Mutations in a nanobody modelled against a Bacteroidota lipocalin-like protein

The starting design is a 119-residue nanobody (VHH) that meets its target, a lipocalin-like domain-containing protein from Bacteroidota, mainly through CDR3. All structures and outcomes described here come from computation, and none has been measured.

Target sequence: MTKNRIISFVILITGLFSCANNQAPKKQLIGKWTMTKVYDGEKDITNKMNPKNNRWIKFNRNGSFESDGDPHGYNDGNWELDPEKLILFLDSKLEGDDSEWKIAFDGNTTIWTGIGTPRQERFKLIHKKIE

Starting nanobody: EVQLLESGGGLVQPGGSLRLSCAASGRPFSEFYVAWFRQAPGKERELVSEITIGGSTDYADSVKGRFTISRDNSKNTLYLQMNSLKPEDTAVYYCNALRLLHFSVLEYWGQGTLVTVSS

Structure prediction before any mutation:
């Protein structure tokens, strides 16, 4: 039993670690994030895309999101994260405002890279977690 | 609901000039990241010039020094001034616009305008 429970505990930790790995990016994304930088390739375009430094997005455990800030104002909908590919899907209630982003985590910072055409893939958003 | 309408194409001799226009409707032009593309017969569509959201301009190497992209926000219009035209500039020219919403990049295309450079 102790040998099997230690193996089961290691398997359980490995299983929990695998489950936590599959859910860990989702758990890490849950919370409130401010947009700190926006890039078009190497060019910093933050002053156009976040002119008042007040854009934020919040991811809720129930799968909803909301965001606000200038110039675009309030937006909400549903989100989903592919935990293995790290692709974030935003399904906005606003028609035509759905999006997909490749996410990279660096501590309390996320880097969002556009998906699709070469022009779309030039865009990067940087967010920092605040809640 | 965004529409792009090109005009100004036509037949011109080598060395000549043309000015293309693209009128945008449905949304303020300042919301657009705008570009001109072209497609020559039997070739893939290629980027000719763009104005980035930051306002800087960029050109394909084949047109640098000959073409000038500009826009007039009061008229909701994008322009392409084409000088020193060559036969290899013969193509259908397309207006392209990206509208950035909260987190999406919406792409719009015009119908195209034909430019023929022939002696």
């Amino acid at each position: 039993m102790t040998k099997n429970r230690i193996i089961s505990f290691v398997i359980l930790i490995t299983g929990l670690f695998s489950c936590a790995n599959n859910q860990a990016p989702k758990k890490q994304l849950i919370g409130k994030w401010t947009m700190t930088k926006v890039y078009d390739g190497e060019k910093d375009i933050t002053n156009k895309m976040n002119p008042k430094n007040n854009r934020w997005i919040k991811f809720n455990r129930n799968g909803s999101f909301e965001s606000d800030g200038d110039p675009h104002g309030y937006n909400d909908g549903n989100w989903e994260l592919d935990p293995e590919k790290l692709i974030l899907f935003l399904d906005s209630k606003l028609e035509g405002d759905d999006s997909e982003w490749k996410i990279a985590f660096d501590g309390n910072t996320t880097i969002w890279t556009g998906i699709g055409t070469p022009r779309q893939e030039r865009f990067k958003l940087i967010h920092k977690k605040i809640e | 609901e965004v529409q792009l309408l090109e005009s100004g194409g036509g037949l011109v001799q080598p060395g000549g000039s043309l000015r293309l226009s693209c009128a945008a409707s449905g949304r303020p032009f300042s919301e657009f990241y705008v570009a001109w593309f072209r497609q020559a017969p039997g070739k893939e569509r290629e980027l000719v010039s763009e104005i980035t959201i930051g306002g800087s301009t960029d050109y394909a190497d084949s047109v640098k020094g000959r073409f000038t992209i500009s826009r007039d926000n009061s008229k909701n219009t994008l322009y392409l001034q084409m000088n020193s035209l060559k036969p290899e500039d013969t193509a259908v020219y397309y207006c392209n616009a990206l509208r950035l919403l909260h987190f999406s990049v919406l792409e719009y295309w015009g119908q195209g305008t034909l430019v023929t450079v022939s002696s």

Residues are numbered sequentially along each chain, not by an antibody scheme. In CDR3, H102 hydrogen-bonds to the target's R55, D97 and the backbone of H72 to Y74, while F103 lies among the target's I57, S67, L90, W112 and L125. Nearby, the binder's E50 and N96 engage R119 in a target helix, and its Y33 hydrogen-bonds to the target's D40 and R122. Each candidate is made from, and compared with, the best design so far, called the working design.

1. L98M, in CDR3, is expected to give a much stronger binder. Leucine rests against the target's R119, and methionine keeps that contact while also reaching F123. The binder's E107 gains a salt bridge with R119, although its Y33 loses touch with R119 and R122. A flexible, unbranched side chain may fit more easily beside the target helix and let its neighbors settle differently. L98M enters the working design.

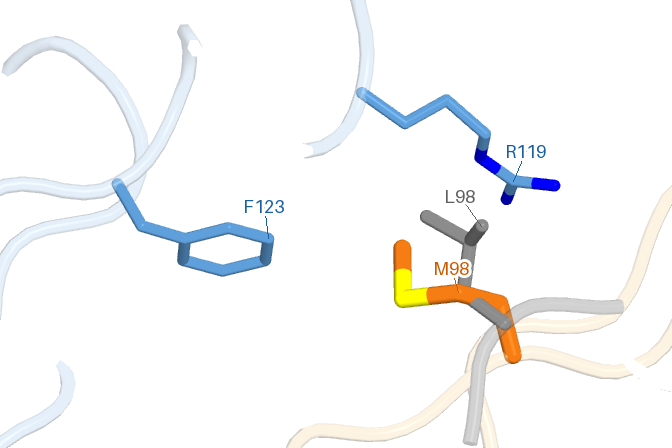
L98M beside target R119 and F123, with the old side chain in gray, the new one in orange and target residues in blue. These views use one predicted model apiece and draw its polar contacts as dashes; the description keeps to bonds found in a majority of the models.

2. Y33Q, in CDR1, ranks far worse. The tyrosine hydrogen-bonds to the target's D40 and lies against both D40 and F123. The glutamine variant cannot be placed reliably on the target, so its contacts are unknown. Glutamine can form hydrogen bonds, but it lacks the ring that presumably lets tyrosine serve an acidic and an aromatic partner at once. Y33 stays.

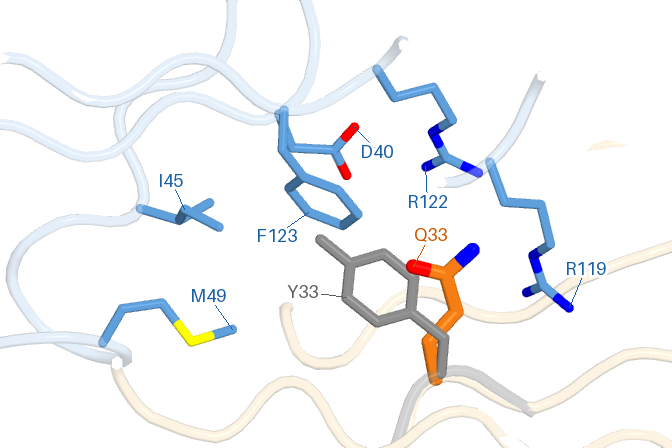
Y33Q laid onto the earlier design's pose, near target D40, R119, R122 and F123.

3. F103H, in CDR3, is computed to be strongly unfavorable. Phenylalanine fills a largely hydrophobic site formed by the target's I57, S67, L90, W101, W112 and L125. Histidine retains I57 and W112, touches M35 and hydrogen-bonds to H127, but no longer nestles against the rest. The salt bridge from binder E107 to target R119 also disappears. A smaller, polar ring seems to suit these surroundings poorly, even with a hydrogen-bond partner available, and the mutation is dropped.

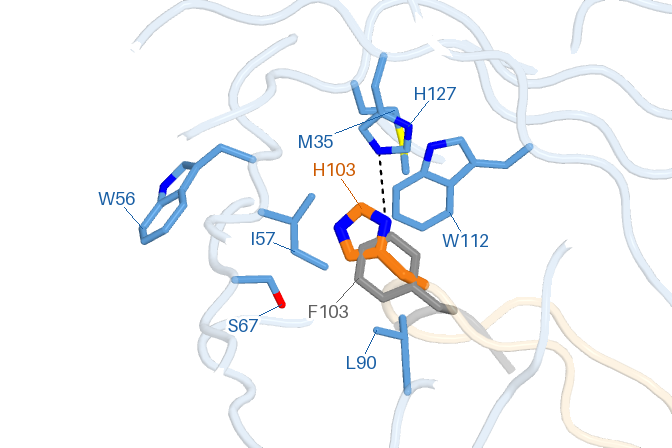
F103H among target M35, I57, S67, L90, W112 and H127.

4. F103Q and S104A, neighbors in CDR3, are together expected to make a weaker binder. Glutamine keeps the backbone hydrogen bond to the target's W101 and touches I57, L90 and W112, but gives up S67 and L125. Alanine lacks the hydroxyl with which S104 bonds to the target's D97, and only grazes that residue. Both a less complete hydrophobic fit and the missing hydrogen bond could contribute, and this pair does not separate them. Neither mutation is kept.

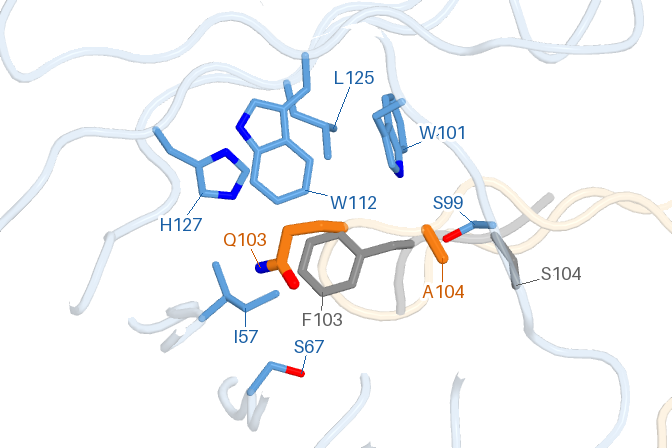
F103Q and S104A with target I57, S67, S99, W101, W112 and L125.

5. With V105I, in CDR3, the design ranks worse. Both side chains lie against the target's Q120 and F123, so the added methylene finds no new partner. Elsewhere, binder I53 loses its contact with target M49. The contacts offer no clear explanation, though the space beside the helix may suit the smaller residue. V105 is retained.

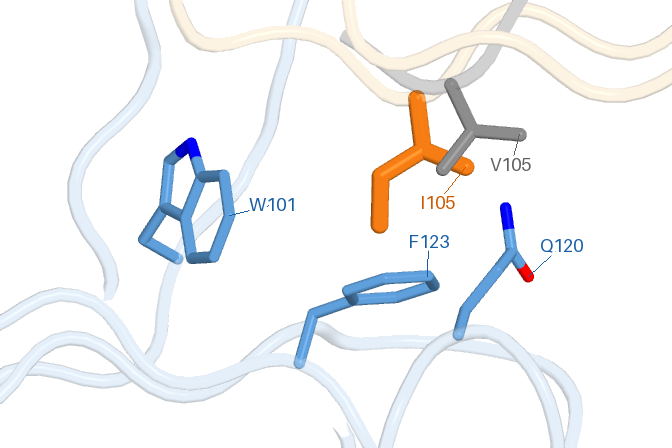
V105I next to target W101, Q120 and F123.

6. E107F, in CDR3, is computed to be highly unfavorable. Glutamate forms a salt bridge with the target's R119, which phenylalanine cannot do. The variant yields no dependable binding geometry, so the ring's contacts cannot be described. Losing the charge pair may matter in this particular sequence, but that is only an inference. The working design is unchanged.

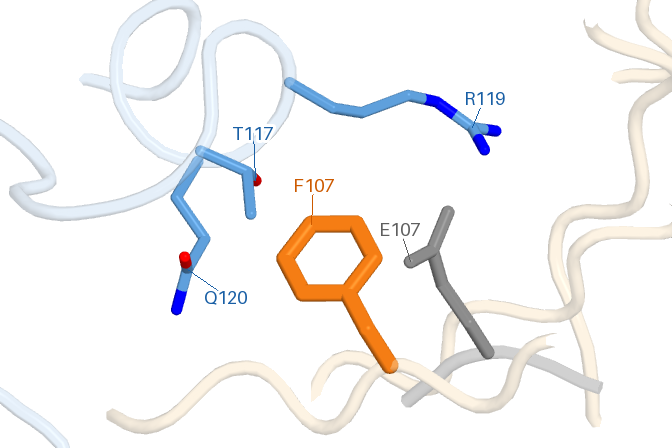
E107F near target T117, R119 and Q120.

7. G54I, in CDR2, ranks better. Glycine makes no steady contact, whereas isoleucine lies against the target's K43 and I45. The adjacent binder residue I53 gains I45 while losing M49, and binder S104 adds a hydrogen bond to the backbone of target G96. The likely benefit is that a hydrophobic side chain now covers I45 and the aliphatic part of the lysine. G54I joins L98M in the working design.

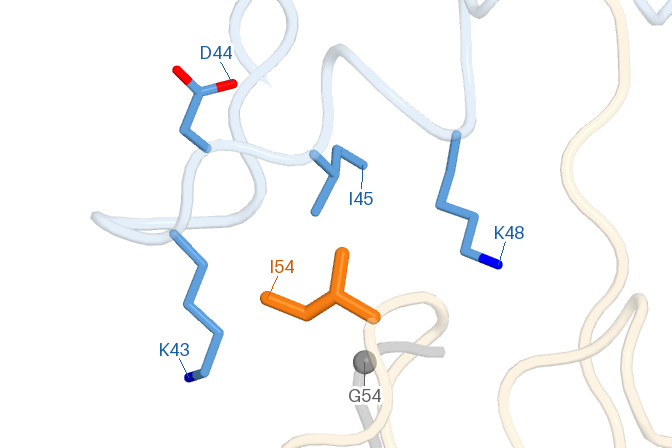
G54I beside target K43, D44, I45 and K48.

8. I54L is expected to produce a weaker binder. Leucine still touches the target's I45 but not K43, and the bond from binder S104 to target G96 is lost. The two side chains are isomers, which points to shape as the difference: isoleucine branches nearer the backbone and may span both target residues more readily. I54 remains.

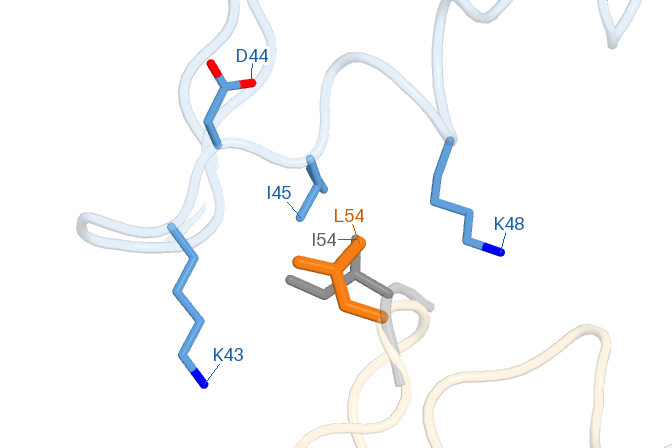
I54L with target K43, D44, I45 and K48.

9. I54Y in CDR2, combined with N96Q in CDR3, ranks much worse. The direct partners are unchanged, since tyrosine touches the target's K43 and I45 and glutamine still hydrogen-bonds to R119. Around them, binder I53 trades I45 for M49, binder D58 loses a salt bridge with target K43, and the bond from S104 to target G96 breaks. The larger side chains may displace their neighbors, but neither mutation can be blamed individually. Both are discarded.

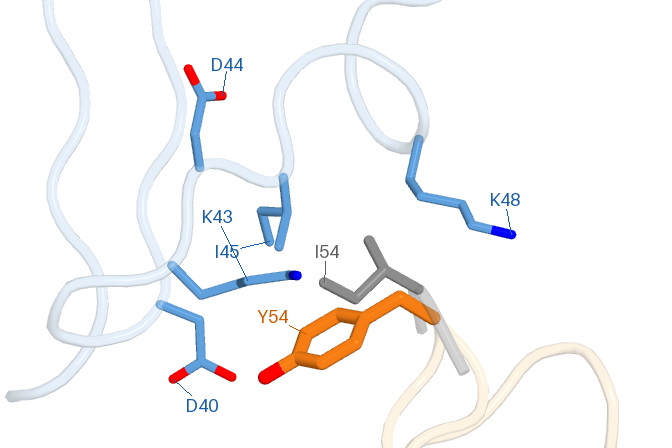
I54Y near target D40, K43, I45 and K48.

10. M98L and H102G, both in CDR3, are expected to yield a far weaker binder. Leucine here touches the same target residues as methionine, R119 and F123. Histidine has hydrogen bonds to the target's R55, H72, G73 and D97 and rests against N75, while glycine merely brushes R55 and H72. Losing this polar network is a plausible cause, yet the pair also reverses the favorable mutation of candidate 1, so the cost cannot be assigned to H102G alone. M98 and H102 are kept.

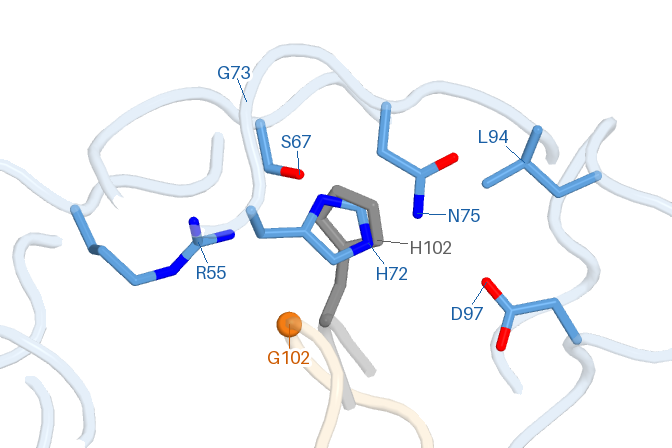
H102G with target R55, H72, G73, N75 and D97.

11. Y33S is computed to be very unfavorable. Serine hydrogen-bonds to the target's R119 but gives up the tyrosine's contacts with D40 and F123. In CDR3, H102 also loses hydrogen bonds to target H72 and D97. Taken with Y33Q, this suggests that a polar group is not enough and that the position needs the reach and flat surface of the ring. The tyrosine is left in place.

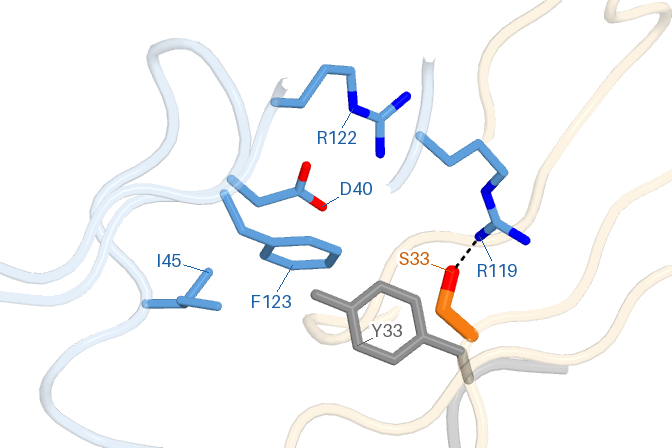
Y33S near target D40, R119, R122 and F123.

12. L101R and E107F, both in CDR3, are expected to give a stronger binder. Leucine at binder position 101 simply touches the target's D97, whereas arginine forms a salt bridge with it and lies against H72. F107 gives up the salt bridge to target R119 and settles against Q120. A positive charge suits the acidic target loop containing E95, D97 and D98, and since E107F alone fares badly in candidate 6, arginine is the likelier source of the gain. However, L101R is not tested alone, and the background now includes G54I. Both mutations are carried forward.

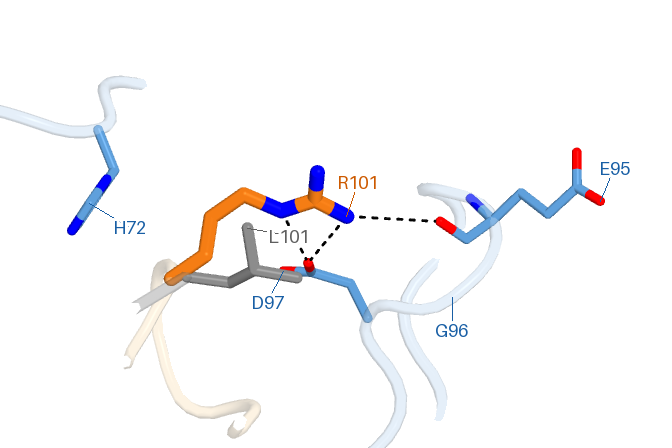
L101R beside target H72, E95, G96 and D97.

13. After E50D, in CDR2, the design ranks far worse. Glutamate forms salt bridges with the target's R119 and R122, and no trustworthy placement emerges for the aspartate variant. Because the charge is the same, reach is the probable issue: a side chain shorter by one methylene may be unable to engage both arginines. E50 stays.

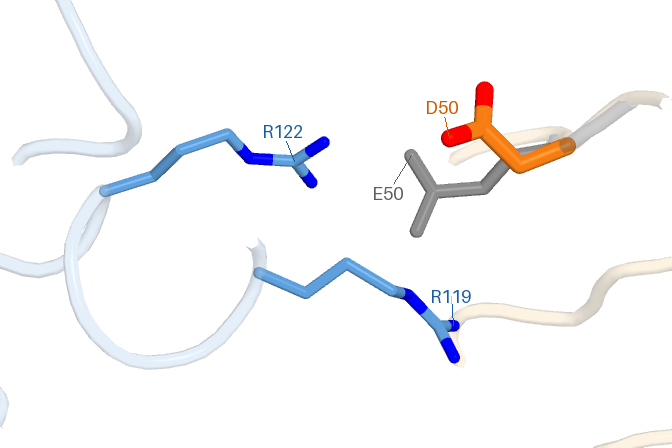
E50D laid onto the earlier design's pose, with target R119 and R122.

14. I53V in CDR2, together with F103Q in CDR3, is computed to be strongly unfavorable. Valine keeps the target's K48 and M49 but loses I45, and the neighboring binder residue I54 comes away from K43 and I45. Glutamine preserves the backbone bonds to target S99 and W101 and touches M35, but loses side-chain contact with S67, L90 and W101. Hydrophobic contact thus thins at two separate sites, and either may account for the result. Neither mutation is adopted.

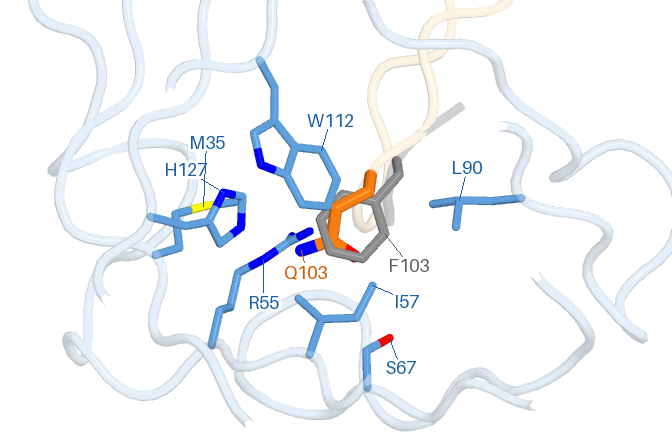
F103Q among target M35, I57, S67, L90 and W112.

15. F107D is expected to make a much weaker binder. Aspartate replaces the ring's contact with target Q120 by a salt bridge to R119, and binder E50 now sits close to the like-charged target D40. That repulsion, or the loss of the ring's surface, may outweigh the new charge pair. A salt bridge from this position evidently does not ensure a better prediction, and F107 is retained.

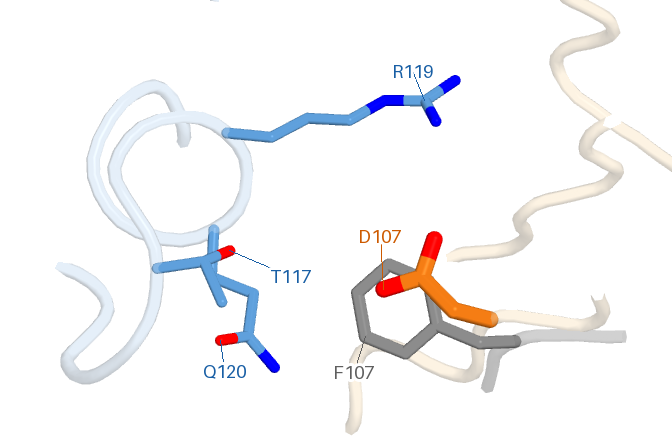
F107D near target T117, R119 and Q120.

16. F103H with S104A ranks worse. Histidine keeps the backbone hydrogen bonds and touches the target's I57, L90 and W112, but loses S67, L125 and side-chain contact with W101. Alanine stays against target D97 without hydrogen-bonding to it. The result agrees with the cost of F103H alone in candidate 3, although the share due to S104A is unresolved. The working design keeps F103 and S104.

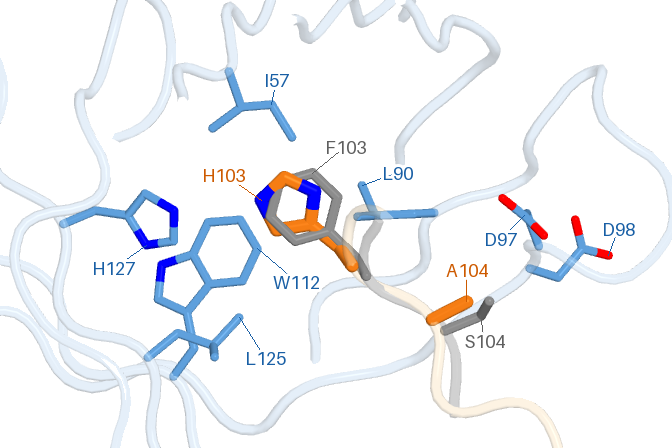
F103H and S104A with target I57, L90, D97, W112 and L125.

The best design overall is candidate 12, which carries G54I, L98M, L101R and E107F. It ranks far better than the starting design, and its interface is predicted with confidence.

Final nanobody: EVQLLESGGGLVQPGGSLRLSCAASGRPFSEFYVAWFRQAPGKERELVSEITIIGSTDYADSVKGRFTISRDNSKNTLYLQMNSLKPEDTAVYYCNAMRLRHFSVLFYWGQGTLVTVSS

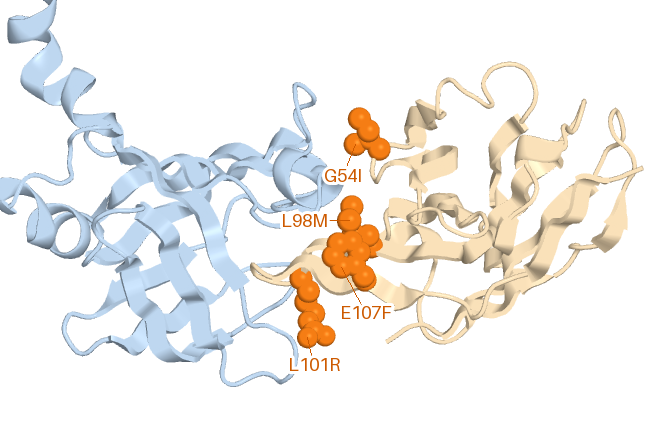
The whole final complex, with the target in pale blue, the binder in pale orange and the side chains that differ from the start as orange spheres.

Against this target, the predictions favor a large, nonpolar ring at binder position 103, filling the site around the target's I57, L90, W101, W112 and L125. Beside it, they favor polar partners for the target's H72 and D97 loops, supplied by R101, H102 and S104, although these are only tested in paired mutations. At the target helix bearing R119 and R122, they favor the full reach of glutamate at binder position 50, flexible methionine at 98 and compact valine at 105. Tyrosine at 33 links the target's D40 and F123, and isoleucines at 53 and 54 cover the patch around its I45. Position 107 depends on context, with phenylalanine succeeding only in the design that also has R101 and I54. The changes to avoid are polar replacements for the rings at 33 and 103, aspartate at 50 or 107, and leucine in place of isoleucine at 54. Even conservative mutations can be computed as unfavorable when they alter length or branching.